Substitutions in a nanobody against a viral structural protein

The target is a viral structural protein, or possibly a single domain of one. Its site is a mostly helical surface with both charged and hydrophobic side chains, and the binder is a 123-residue nanobody.

Target sequence: MEIYIELLRPVNPTGRSFITNVYGAILAKDKELIEKYKKEIMRNIPKLGFKMEEAIGRGKLISGTIAIVIDDVTKEPKKIYTKDIKVWNIEGTLSEKKEVEIF

Starting nanobody: EVQLLESGGGEVQPGGSLRLSCAASGFTGDIVLMSWYRQAPGKQREWVSTILDEGSARYAESVKGRFTISRDNAKNTLYLQMSSLRAEDTAVYYCATFIVGDDKKKEGGTYYWGQGTLVTVKP

Residues are numbered sequentially along each chain, without an antibody numbering scheme. All structures and rankings here come from computation, and none reflects a measured affinity. Each mutant is built on and compared with the reference, the best design so far, which is initially the starting nanobody.

Mutant 1. V32->D + Y111->L. In the reference, CDR1 V32 rests against target R43 and K47, and CDR3 Y111 against target I19. The mutant ranks lower and is dropped. It has no reliable modelled placement, so lost packing at either position is only a possible cause.

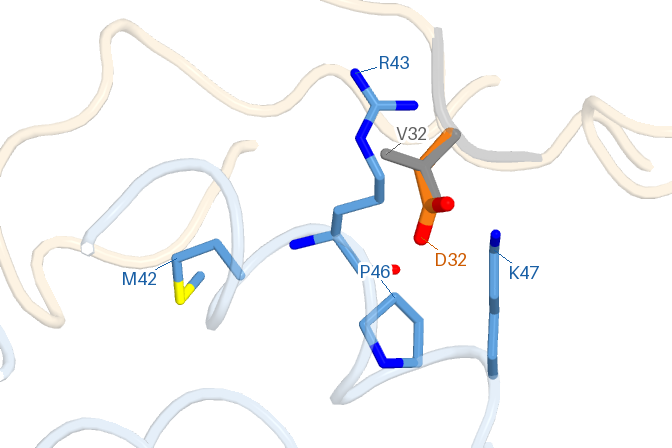
V32->D overlaid on the reference pose, with the old side chain gray, the new one orange, and target M42, R43, P46 and K47 blue. Dashes in these pictures mark polar contacts in a single prediction; the discussion ignores those that don't recur across predictions.

Mutant 2. D30->G + F98->L. CDR1 D30 forms salt bridges with target K39 and R43, while CDR3 F98 lies against target I19, M42 and P46. This is a poorer predicted binder, and the reference stands. The pose is uncertain. Glycine cannot make those salt bridges, which may explain the decline, though neither substitution is tested alone.

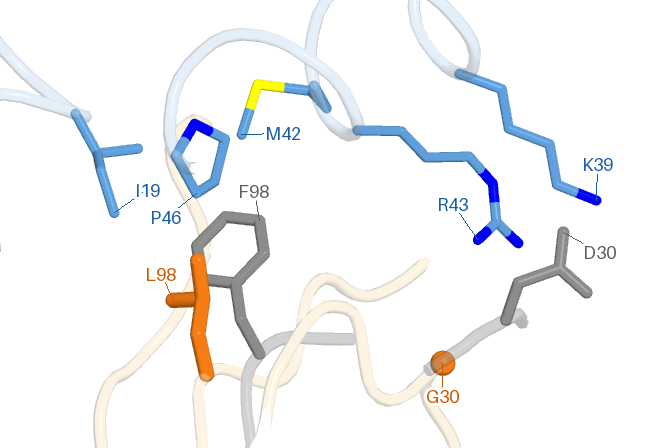
D30->G + F98->L with target I19, K39, M42, R43 and P46.

Mutant 3. R58->K + K106->D. Binder R58, in CDR2, pairs with target E54 but sits near the like charge of target K51. CDR3 K106 has backbone hydrogen bonds with target Y23 and K38. The pair ranks higher and becomes the reference. In a shifted pose, K58 meets target F50 and pairs with target E53, while D106 packs against and hydrogen-bonds to target Y23. Binder L52 gains target F50 and binder Y111 gains target R16, though contacts with target P46 and K47 are lost elsewhere. Less positive charge near target K38 plausibly helps, but the credit cannot be divided.

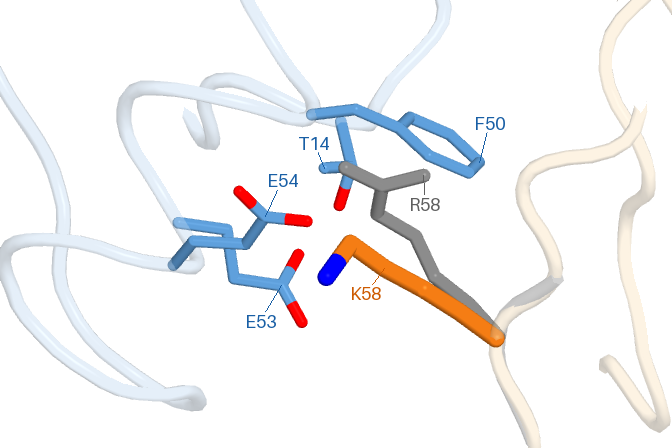
R58->K with target T14, F50, E53 and E54, the earlier binder overlaid on the mutant's pose.

Mutant 4. K104->D. This CDR3 lysine has no consistent contact with the target. The substitution is predicted to stabilize the complex and is kept. D104 forms a salt bridge with target K38, which also gains packing from binder V100 and a backbone hydrogen bond with binder G101. Binder D106 loses its hydrogen bond to target Y23. The charge reversal probably draws the loop toward the target lysine.

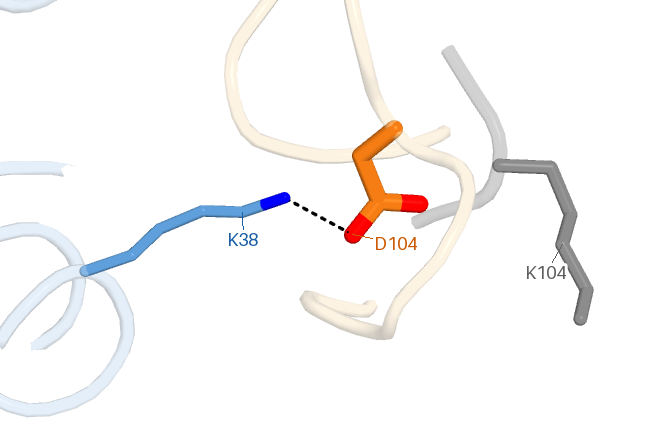
K104->D with target K38.

Mutant 5. K58->R + K105->S. Binder K58 now lies against target F50 and E53 and pairs with target E54, while CDR3 K105 grazes target Y23. The ranking is essentially unchanged, so the reference stays. The arginine keeps the F50 contact and the salt bridge, suggesting that either base can serve here. New backbone hydrogen bonds, from S105 to target Y23 and binder G108 to target K38, bring no evident net gain.

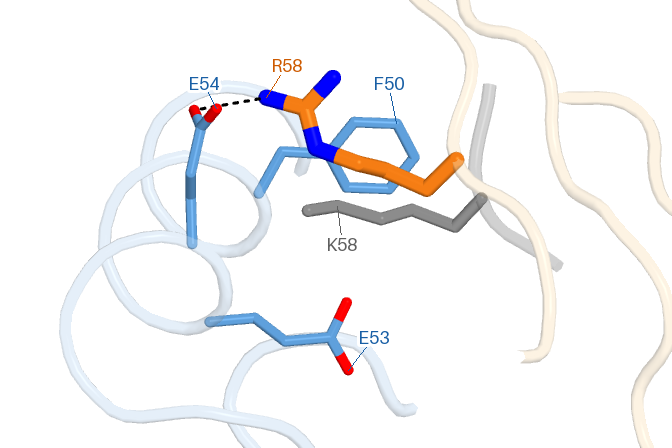
K58->R with target F50, E53 and E54.

Mutant 6. L33->E + D53->T. CDR1 L33 covers target P46, and CDR2 D53 bridges target R43 and K47. The mutant ranks far worse and is set aside. E33 only brushes target I19 and P46, and T53 scarcely reaches target R43. Losing two salt bridges and placing a charge against a nonpolar patch are both likely costs.

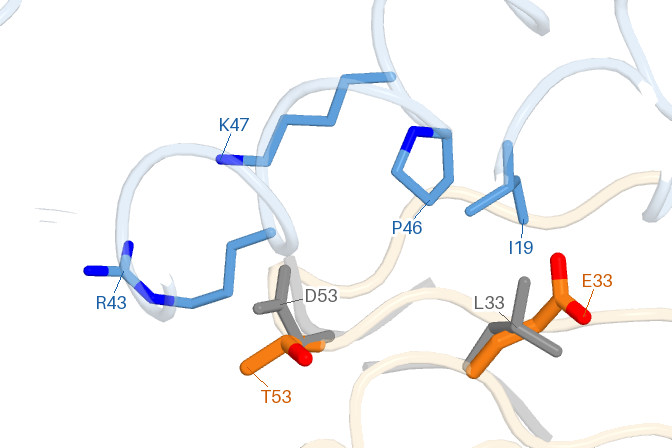
L33->E + D53->T with target I19, R43, P46 and K47.

Mutant 7. T50->A + D106->S. CDR2 T50 sits against target F50, and CDR3 D106 lightly touches target Y23. The result is a much poorer predicted binder, and neither substitution is kept. Both new residues retain those contacts, but binder L33 moves from target P46 to F50, and binder V100 and G101 let go of target K38. The effect may be indirect, since the local contacts do not explain it.

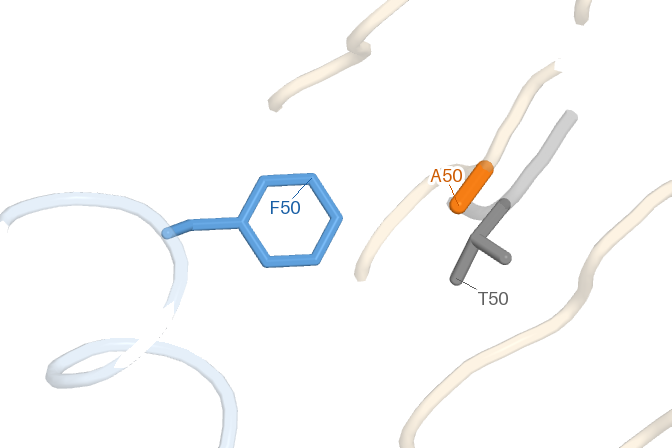
T50->A with target F50.

Mutant 8. F98->N + K105->N. Within CDR3, F98 contacts target I19 and M42, and K105 skims target Y23. This mutant ranks better and takes over as the reference. N98 makes only marginal contact with target M42, as does N105 with target Y23 and K38. Binder D103 gains a salt bridge to K38, while binder V32 leaves target R43. Removing another positive charge near K38 may help, and the aromatic ring at binder position 98 appears dispensable in this setting.

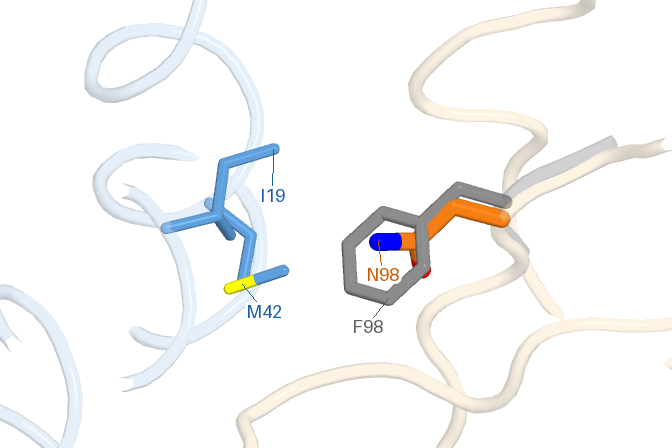
F98->N with target I19 and M42.

Mutant 9. V32->A + G108->N. Binder V32 now rests on target M42 and P46, and CDR3 G108 just reaches target Y23, K38 and M42. Together the substitutions are predicted to destabilize the complex greatly, and both are discarded. No dependable pose emerges. Alanine may leave a gap, or asparagine may fit poorly in the space around the glycine.

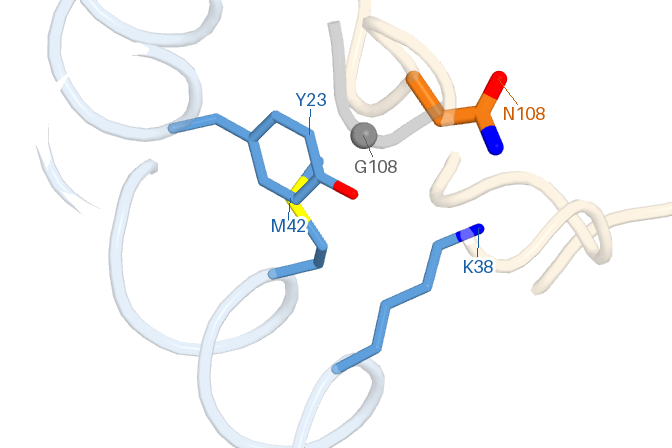
G108->N with target Y23, K38 and M42.

Mutant 10. K58->R + E107->F. Binder K58 touches target F50 and bridges both target E53 and E54. CDR3 E107 pairs with target R16 and contacts target T20. The mutant ranks lower, leaving the reference in place. The arginine adds hydrogen bonds to target T14 and keeps F50, but pairs only with E53. F107 makes glancing contact with target T20 and Y23. The two lost salt bridges probably outweigh the additions.

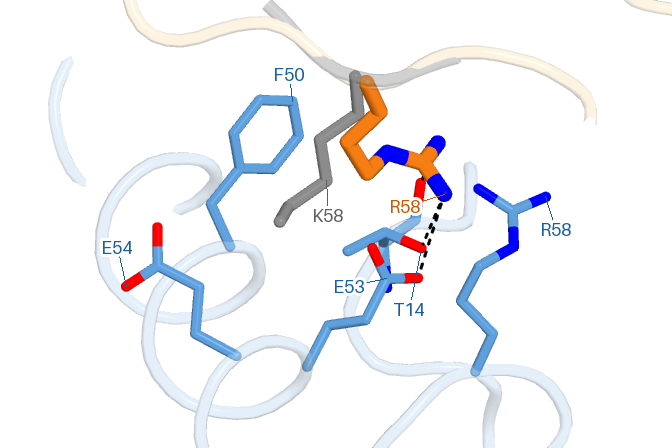
K58->R with target T14, F50, E53, E54 and R58.

Mutant 11. E54->D + G108->A. Binder E54, in CDR2, leans on target K47, and binder G108 lies at the edge of target Y23, K38 and M42. This is a better predicted binder and becomes the reference. D54 keeps the K47 contact, while A108 nestles against target T20, Y23 and M42. Binder N105 gains hydrogen bonds with target Y23 and K38 and packing with target I34, although binder D103 and E107 lose their salt bridges. The added methyl group plausibly fills a small hollow, but its effect is not separated from that of the shorter acid.

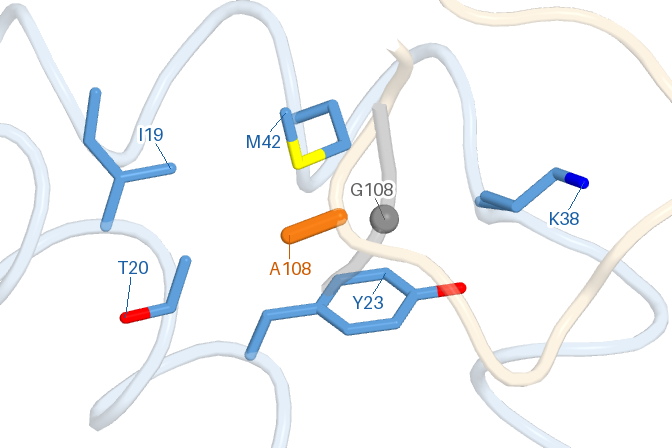
G108->A with target I19, T20, Y23, K38 and M42.

Mutant 12. Y59->W + Y111->P. CDR2 Y59 has a backbone hydrogen bond with target R58, and binder Y111 lies along target R16. The pair ranks far lower and is not retained. Its placement is unresolved. Proline may distort the end of CDR3 as well as remove an aromatic contact, and the larger tryptophan could also contribute.

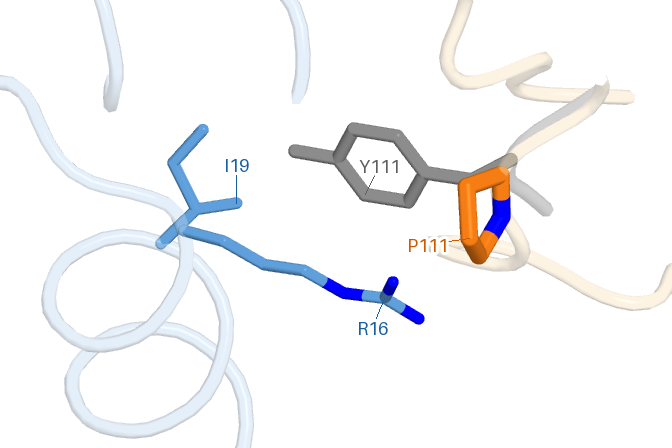
Y111->P overlaid on the reference pose, with target R16 and I19.

Mutant 13. D102->Y + D106->V. In CDR3, D102 pairs with target K39, and D106 grazes target Y23 and L27. A large destabilization of the complex is predicted, so the reference holds. The new contacts cannot be assigned with confidence, but removing two acids probably makes the loop a poorer match for the target's lysines.

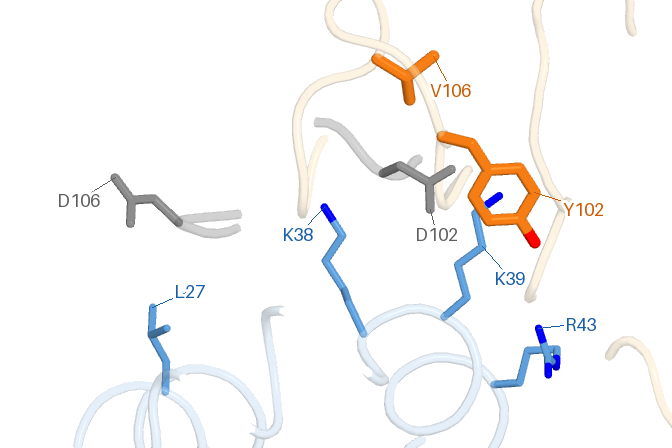
D102->Y + D106->V overlaid on the reference pose, with target L27, K38, K39 and R43.

Mutant 14. T50->D + D53->E. Binder T50 contacts target F50, and binder D53 pairs with target R43 and K47. Ranking much worse, the mutant is dropped. It yields no trustworthy pose. A carboxylate beside the phenyl ring may be costly to bury, and glutamate, despite keeping the charge, may be too long for the paired salt bridges.

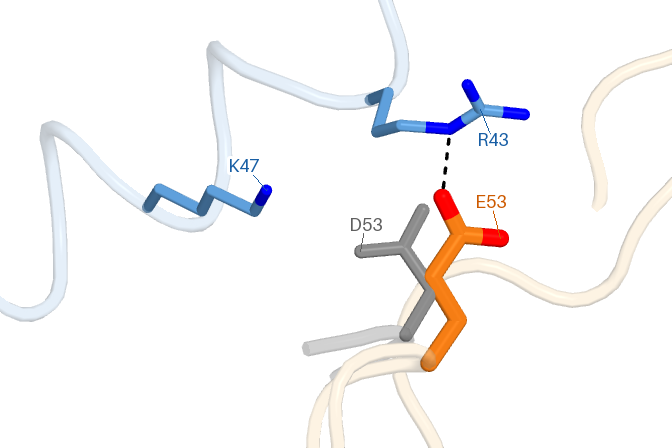
D53->E with target R43 and K47.

Mutant 15. Y59->D + D106->V. Binder Y59 shares a backbone hydrogen bond with target R58, and binder D106 brushes target Y23 and L27. This is a far poorer predicted binder and is not carried forward. Neither new residue holds a steady contact. Binder G101 and N105 lose backbone hydrogen bonds to target K38 and Y23, respectively, and binder D30 loses packing against target K39. Every mutant replacing D106 falls sharply, hinting that it supports the loop, though each carries a second substitution.

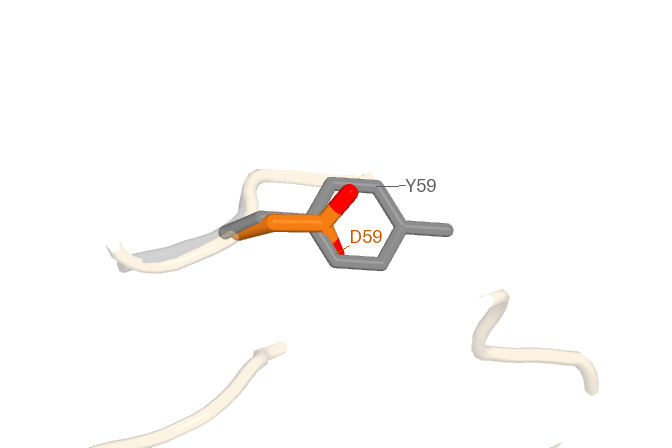
Y59->D, with the earlier binder overlaid on the mutant's pose and no target residue near enough to draw.

Mutant 16. D54->Y. Binder D54 rests against target K47. The substitution alone ranks far lower, and the reference is unchanged. The model cannot place this mutant reliably. Since both glutamate and aspartate are accommodated here, the likely problem is lost negative charge, a bulky ring, or both.

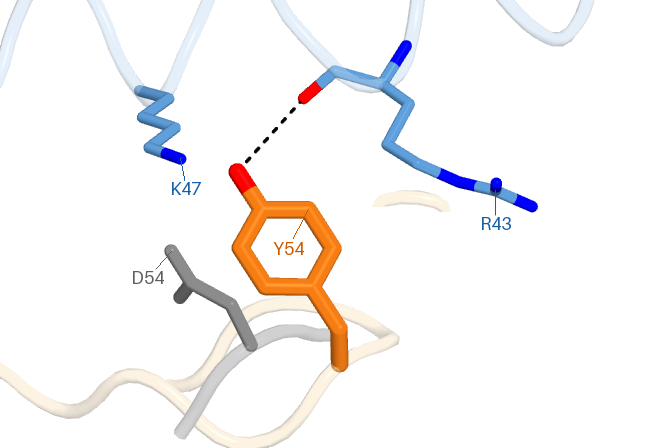
D54->Y with target R43 and K47.

The best design overall is mutant 11, which carries E54->D + R58->K + F98->N + K104->D + K105->N + K106->D + G108->A. It ranks far higher than the start, and its interface is predicted with confidence.

Final nanobody: EVQLLESGGGEVQPGGSLRLSCAASGFTGDIVLMSWYRQAPGKQREWVSTILDDGSAKYAESVKGRFTISRDNAKNTLYLQMSSLRAEDTAVYYCATNIVGDDDNDEAGTYYWGQGTLVTVKP

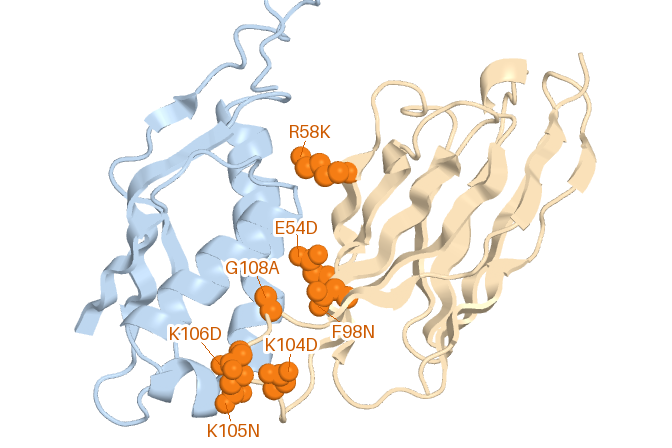
The final complex, with the target pale blue, the binder pale orange, and side chains that differ from the start as orange spheres.

The predictions favor a binder that presents acids to the target's basic stretch of K38, K39, R43 and K47. Binder D30, D53 and D102 supply the salt bridges, D54 sits against target K47, and D104 ends with a backbone hydrogen bond to target K38. The evidence is clearest at binder positions 54 and 104, the only ones changed alone. At the other end of the site, the favored arrangement has a base at binder position 58 facing target E53 and E54, with binder Y59 and framework E61 engaging target R58.

For packing, the predictions favor modest, uncharged side chains: binder V32, L33, T50 and L52 across target M42, P46 and F50, binder V100 against target K38, K39 and M42, and binder A108 against target T20, Y23 and M42. Binder N105 adds hydrogen bonds, and Y111 covers target R16. Judging mostly from paired substitutions, the changes to avoid are stripping acids from the loops, including the lightly contacting D106, putting charges on the nonpolar patch, and adding bulk at binder position 54 or beyond alanine at 108.